Q: The target is the salivary secreted peptide of Stomoxys calcitrans: MRSLLFFAMMATLATVALSRSGFWGHRESGDTLIYSKDIQVSAKTDKIVTKKVSYDPWFSRPRITAVVVTDNFKDSYGAEPTLLRGGVGQKYVNILLTGQMSKGIDSTVKIYGKK

The starting minibinder is: GLQEIMEEMAEDMQDHLERKMEEKAEEKAEEKAAAKNKYYYFYYENDYAKYAAYAAFLQILIPLAFKRGNPALAFRFMQLLQMVMALLQ

The two are predicted to dock like this:
Amino acid sequence: MRSLLFFAMMATLATVALSRSGFWGHRESGDTLIYSKDIQVSAKTDKIVTKKVSYDPWFSRPRITAVVVTDNFKDSYGAEPTLLRGGVGQKYVNILLTGQMSKGIDSTVKIYGKK
Amino acid sequence: GLQEIMEEMAEDMQDHLERKMEEKAEEKAEEKAAAKNKYYYFYYENDYAKYAAYAAFLQILIPLAFKRGNPALAFRFMQLLQMVMALLQ
């Protein structure tokens, strides 16, 4: 029993370490989910696909408290998120999702903000 | 009041559109670089409907600002409309 729990914990930790999820900032009291989008881009043989994701409204612009990019691949083949511009403390954010060679993108971008 | 809200909207829209014009220029540069790099494929969002909606909204705001006796604000909205039209190109 204790060995199984240890292996389960180590397997979970290894899965998280292989995940290409990203997290910027931290949730704050009174913030809300202001943006949520599932990003799916098909794999292209011998290509690295990239996708820019932009949250940049011109109206009703809360300040961003957290940016969460969840890698929906359950293995090591997920796209890596990078923060290009803006982000926490700003009213906009641009995120680049970079797939791996011959792999696609399957990520969820969630952004939290507060007026 | 209404005048202050419209001025704030104009400032916010100018800031937003300036960023979008910079992003479009960067995308053109990335496309040029991608022609030299056979391993990368870039997906860009098609924002045409969004900018068309901005243009329609600005065309309503321009005569409204004139009717409210604020030609400076109307000219600012006209300038923003020109920026939107450039993004639609």
């Amino acid at each position: 029993m204790r060995s199984l729990l240890f292996f389960a914990m180590m397997a979970t930790l290894a899965t998280v370490a292989l995940s290409r999820s990203g997290f910027w900032g931290h949730r704050e009291s009174g913030d809300t989910l202001i943006y949520s989008k599932d990003i799916q881009v098909s794999a292209k043989t011998d290509k690295i696909v990239t996708k820019k994701v932009s949250y940049d409204p011109w109206f009703s612009r809360p300040r961003i408290t957290a940016v969460v990019v969840t890698d929906n691949f359950k293995d090591s083949y997920g796209a890596e998120p990078t923060l290009l511009r803006g982000g926490v403390g700003q009213k906009y954010v641009n995120i680049l999702l970079t797939g791996q060679m011959s792999k696609g993108i399957d990520s969820t971008v969630k952004i939290y903000g507060k007026k | 009041g209404l005048q202050e809200i419209m001025e704030e909207m104009a400032e916010d829209m100018q800031d937003h559109l300036e960023r979008k014009m910079e992003e479009k220029a960067e995308e053109k540069a990335e496309e040029k670089a991608a022609a030299k790099n056979k391993y990368y494929y870039f997906y860009y969002e098609n924002d045409y409907a969004k900018y068309a909606a901005y243009a329609a909204f600005l065309q309503i705001l321009i005569p409204l600002a004139f009717k409210r006796g604020n030609p400076a604000l109307a000219f600012r909205f006209m300038q923003l409309l020109q920026m939107v039209m450039a993004l639609l190109q």

A: All structures and binding changes here are computer predictions, not laboratory measurements.

Q: The first mutant combines Y39K, Y41E and Y43E. These binder tyrosines pair through their backbones with target I48 and T50, while their side chains touch target M101, K44 and neighbors. What happens?

A: Predicted affinity is about unchanged, so the starting design remains the current lead. E41 forms a salt bridge with target K44, while E43 loses some packing. The backbone pairing survives, which may explain the tolerance.

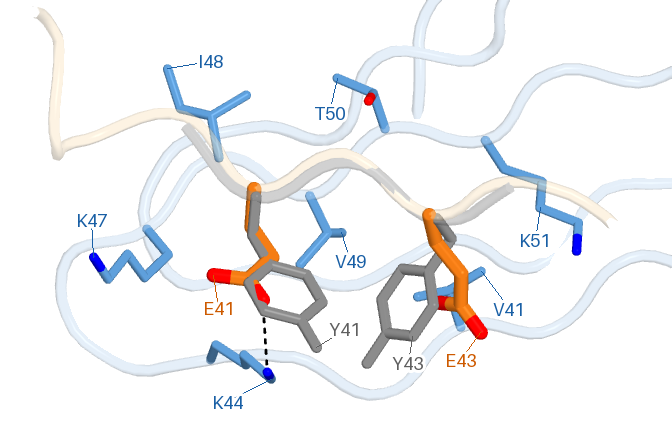
Y41E and Y43E beside target K44 and I48 to K51, with old side chains gray, new ones orange and target residues blue. In every panel, a dashed line is a polar contact in that particular model; some don't hold up in repeat predictions, and the text doesn't count them.

Q: What about Y39P alone, in the loop where tyrosine touches target M101 and hydrogen-bonds to I48?

A: Predicted binding holds steady, and the lead stands. Proline keeps the backbone bond but leaves M101, suggesting that this packing contributes little.

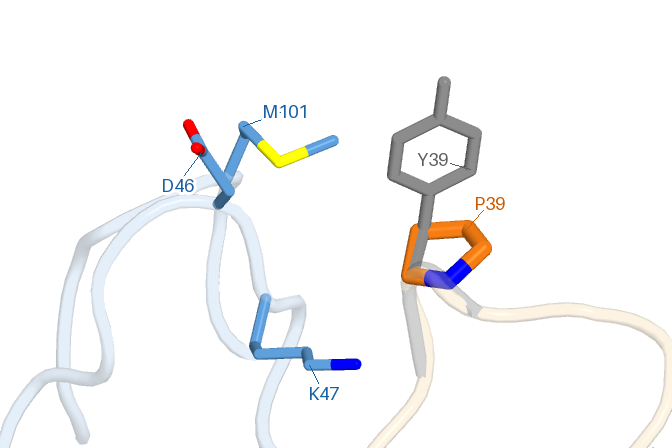
Y39P near target D46, K47 and M101.

Q: Y54G removes a ring in the binder's second helix that rests against target W58. How does it fare?

A: Predicted affinity rises sharply, making this the current lead. Glycine hardly touches W58, but binder L17 now reaches it, M13 meets target F59, and E45 hydrogen-bonds to target S54's backbone. Removing bulk probably lets the target's aromatic loop settle against the helices.

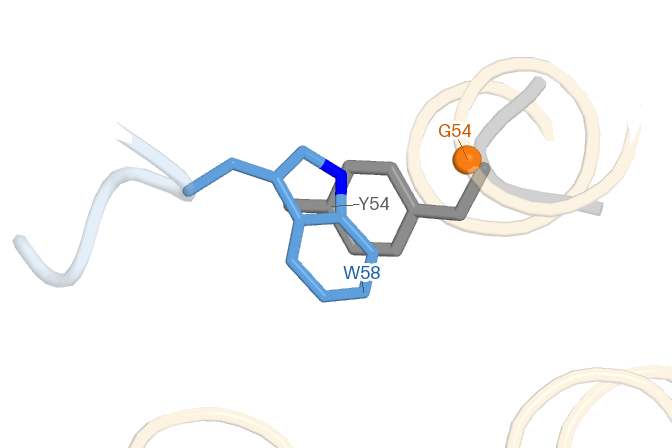
Y54G beside target W58.

Q: Next come L17A, E23D and E30D in the first helix. The original residues respectively touch target W58, hydrogen-bond to N94 and pair with K52.

A: Predicted binding is weaker. D23 keeps N94 and gains a salt bridge with target R85, but A17 and D30 make no lasting contact. Their shorter reach may be responsible, though the effects cannot be separated.

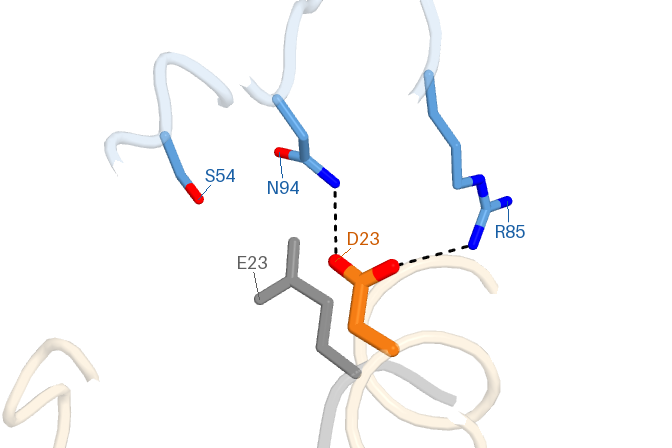
E23D among target S54, R85 and N94.

Q: And E23Q with V84L? E23 hydrogen-bonds to target N94, while V84, in the third helix, only grazes W58.

A: The pair is predicted to weaken binding. Q23 loses the hydrogen bond, and L84 presses against W58. Lost contact or crowding could each contribute.

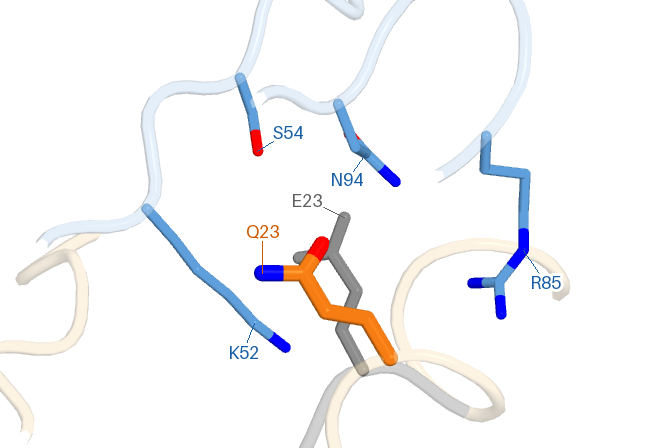
E23Q near target K52, S54, R85 and N94.

Q: Y39W and Y44F alter the loops flanking the binder's strand. Y39 contacts target I48 and M101, and Y44 lies against K52.

A: Predicted affinity falls steeply. W39 keeps its contacts, but F44 leaves K52, and binder K50 loses a hydrogen bond with target W58. Earlier tolerance at 39 casts suspicion on the missing hydroxyl at 44, although tryptophan's bulk could also matter.

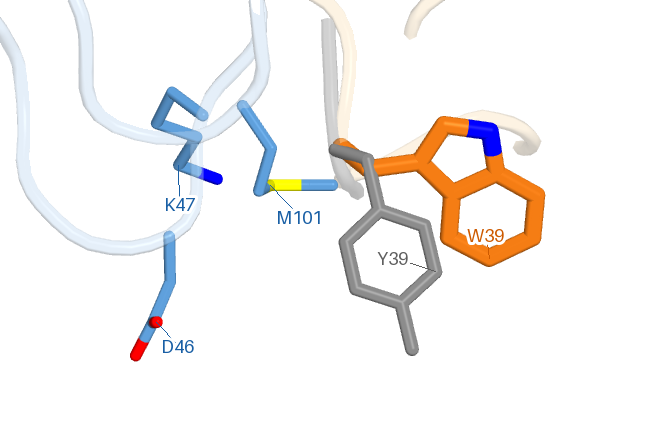
Y39W near target D46, K47 and M101.

Q: What of R19L with V84S? R19 forms a salt bridge with target D56 and touches Y92; V84 skims W58.

A: They are predicted to destabilize the complex greatly. L19 touches both D56 and Y92 but cannot pair with a charge, and S84 makes no stable contact. The missing bridge is a plausible cause, though serine might also loosen the helix.

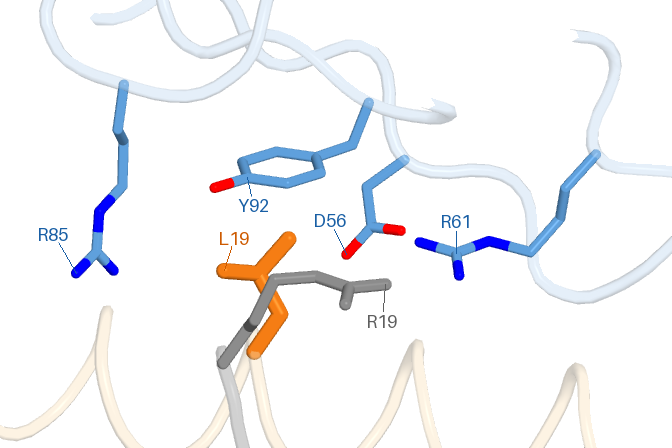
R19L among target D56, R61, R85 and Y92.

Q: E45F replaces a loop glutamate that touches target V53 and hydrogen-bonds to S54's backbone. What follows?

A: Predicted binding is much weaker. F45 finds no lasting partner, and binder K50 again loses its hydrogen bond with W58. A large, nonpolar ring seems poorly suited to this lysine-rich stretch of the target.

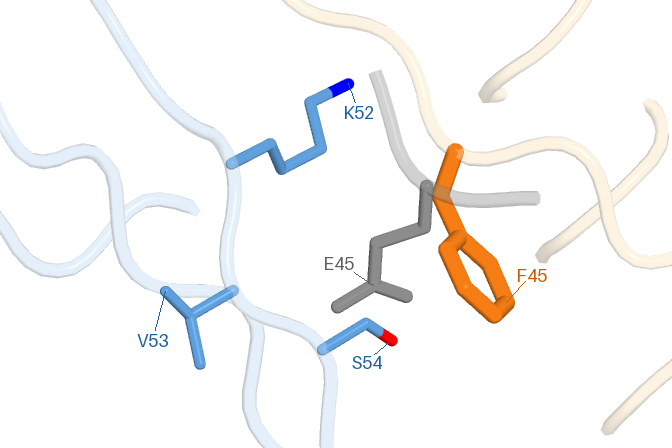
E45F beside target K52, V53 and S54.

Q: How about M9V and D12W? Both first-helix residues touch target F59, and D12 pairs with R61.

A: Predicted affinity stays level, so neither is kept. Both still touch F59, and W12 lies against R61. Binder D15 picks up a salt bridge with R61, perhaps compensating.

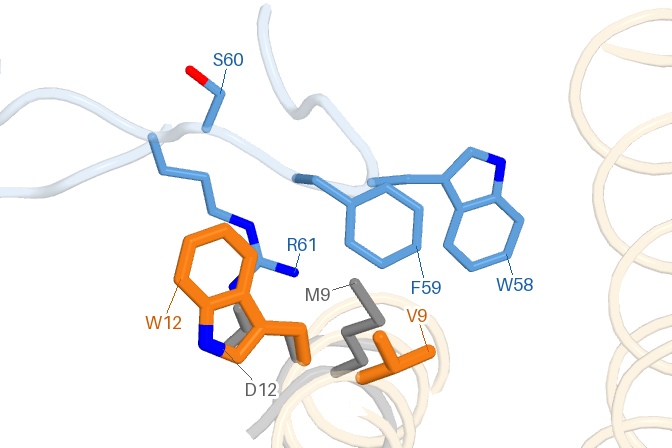
M9V and D12W beside target W58 to R61.

Q: E45D shortens the glutamate that contacts target V53 and S54. What does that do?

A: Predicted binding is similar, leaving the lead in place. Aspartate trades those contacts for a salt bridge with target K51, suggesting that negative charge matters more than the exact partner.

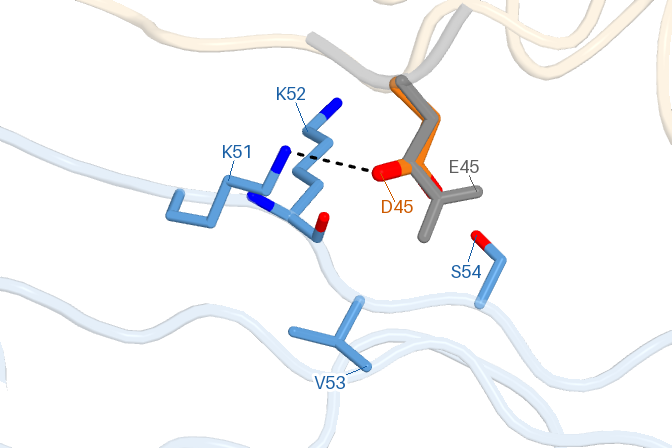
E45D beside target K51 to S54.

Q: Now take E22V, E23L and F42Y. E22 pairs with target R85, E23 hydrogen-bonds to N94, and the strand's F42 brushes T50.

A: Predicted affinity rises, and this becomes the current lead. V22 packs against R85, L23 against N94, and binder E26 gains a salt bridge with target K52. Y42 still only brushes T50. Nonpolar packing may suit this patch, but no single replacement can be credited.

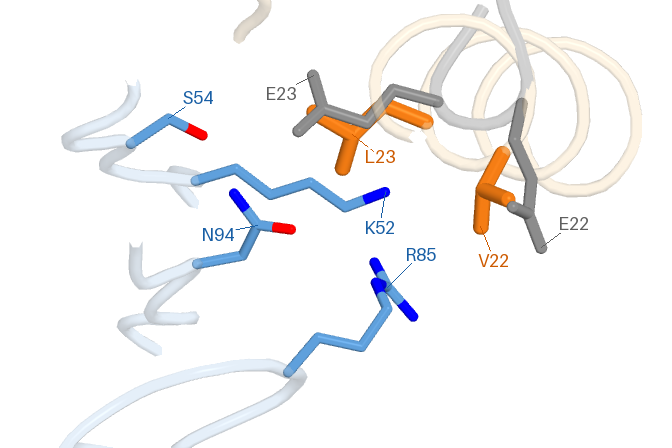
E22V and E23L near target K52, S54, R85 and N94.

Q: In H16K, the outgoing histidine touches target W58 and hydrogen-bonds to both the side chain and backbone of D56. How does lysine do?

A: It is predicted to destabilize the complex. K16 keeps the backbone bond and touches target P57 and W58, but misses D56's side chain. Histidine's geometry apparently counts for more than an added positive charge.

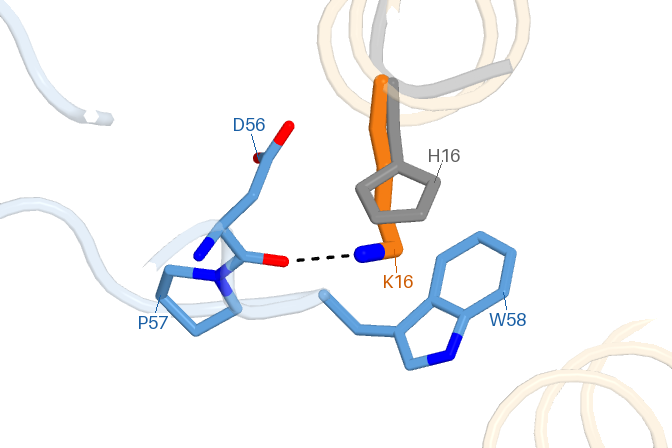
H16K beside target D56, P57 and W58.

Q: E45K reverses the charge of a residue that, in the current lead, only grazes target K52. Does it matter?

A: Predicted affinity drops sharply. K45 has no settled contact, and binder K50 loses its hydrogen bonds with target D56 and W58. Repulsion from nearby target lysines is likely, consistent with aspartate being tolerated.

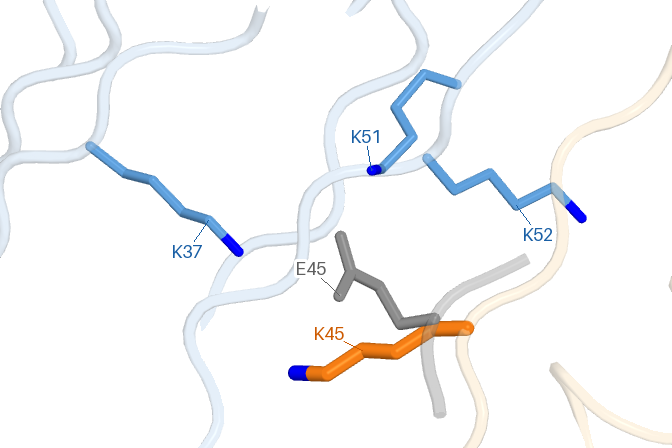
E45K near target K37, K51 and K52.

Q: What about G54I, where glycine has little contact with target W58?

A: Predicted binding weakens. Isoleucine touches W58, but binder L17 loses that contact, and K50 loses its hydrogen bonds with D56 and W58. Like the original tyrosine, it probably occupies space the target's loop needs.

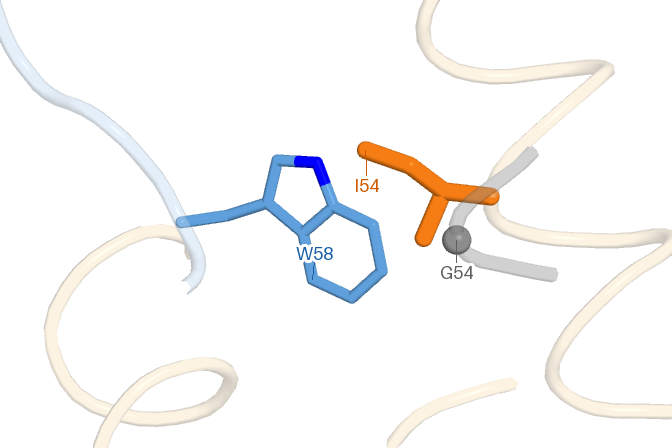
G54I beside target W58.

Q: Consider M13R, K38L and F57I. M13 touches target W58 and F59, K38 hydrogen-bonds through its backbone to K47, and F57 touches F59.

A: Predicted binding is far weaker, with no reliable pose from which to read contacts. Disrupting the nonpolar surface around W58 and F59 is one possible cause.

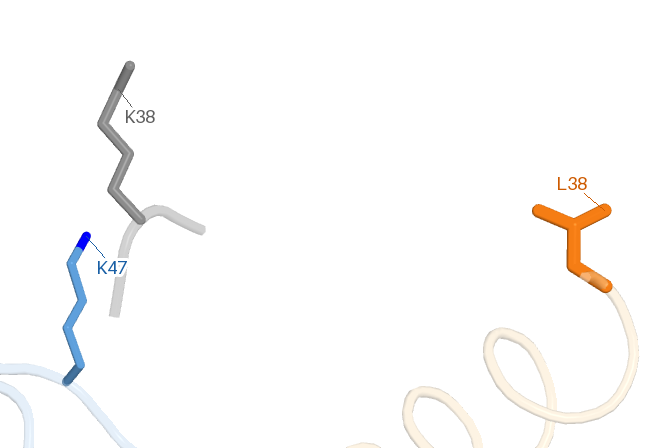
K38L near target K47, overlaid on the lead's pose.

Q: And M9H, H16T and L17K? The original residues contact target F59, D56 and W58, respectively.

A: Predicted affinity falls greatly, and the binder's placement is again uncertain. Polar groups beside the aromatic rings, or the loss of histidine's hydrogen bonds, might be to blame.

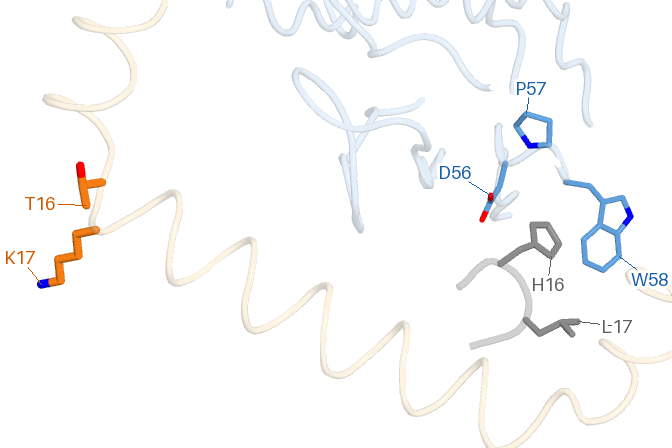
H16T and L17K near target D56, P57 and W58, overlaid on the lead's pose.

Q: What happens with K38G and Y43V? K38's backbone bonds to target K47; Y43 pairs with T50 and touches target V41, K44, V49 and K51.

A: The pair is predicted to strengthen binding and becomes the current lead. The backbone bonds persist, while V43 packs only against K51, so these contacts do not explain the gain. Valine's preference for strands, or removing a positive charge near target lysines, may help.

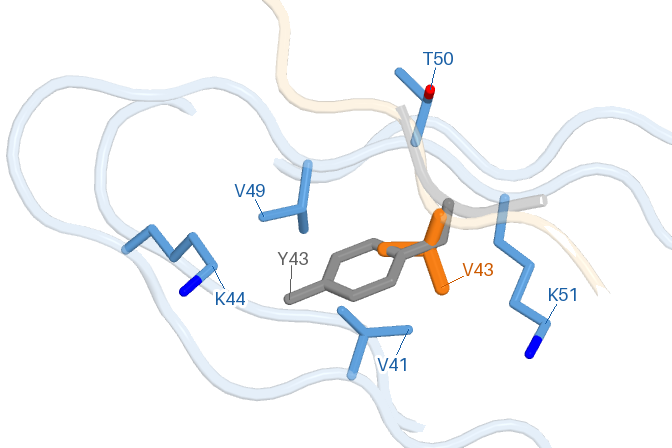
Y43V among target V41, K44, V49, T50 and K51.

Q: Which design is best overall?

A: This last one, carrying E22V, E23L, K38G, F42Y, Y43V and Y54G. Its interface is confidently modelled, and predicted binding is far stronger than at the start.

Its sequence is: GLQEIMEEMAEDMQDHLERKMVLKAEEKAEEKAAAKNGYYYYVYENDYAKYAAGAAFLQILIPLAFKRGNPALAFRFMQLLQMVMALLQ

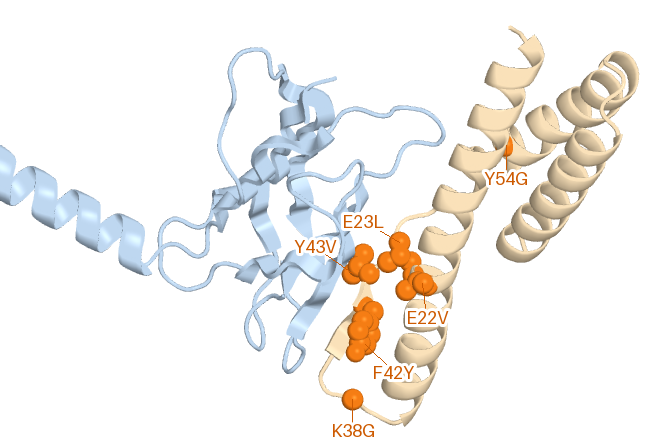
The final complex, with the target pale blue, the binder pale orange and changed side chains as orange spheres.

Q: So what does this target want from a binder?

A: The predictions favor a nonpolar cradle for target W58 and F59, built from binder M9, M13, L17, Y51 and F57, with glycine at 54 leaving room. Binder H16 and R19 supply polar partners for target D56, and K50 hydrogen-bonds to the same loop.

They also favor backbone pairing of binder residues 39 to 43 with target I48 and T50, where several side chains can vary. Acidic residues at binder 26, 30 and 45 complement target K37, K51, K52 and R85. Nonpolar residues at 22 and 23, and smaller ones at 38 and 43, are favored as tested in combination.

The clearest things to avoid are bulk at 54, lysine at 16, and lysine or phenylalanine at 45. Combined replacements also argue, less directly, against losing R19 or Y44 and against putting charge at 13 or 17.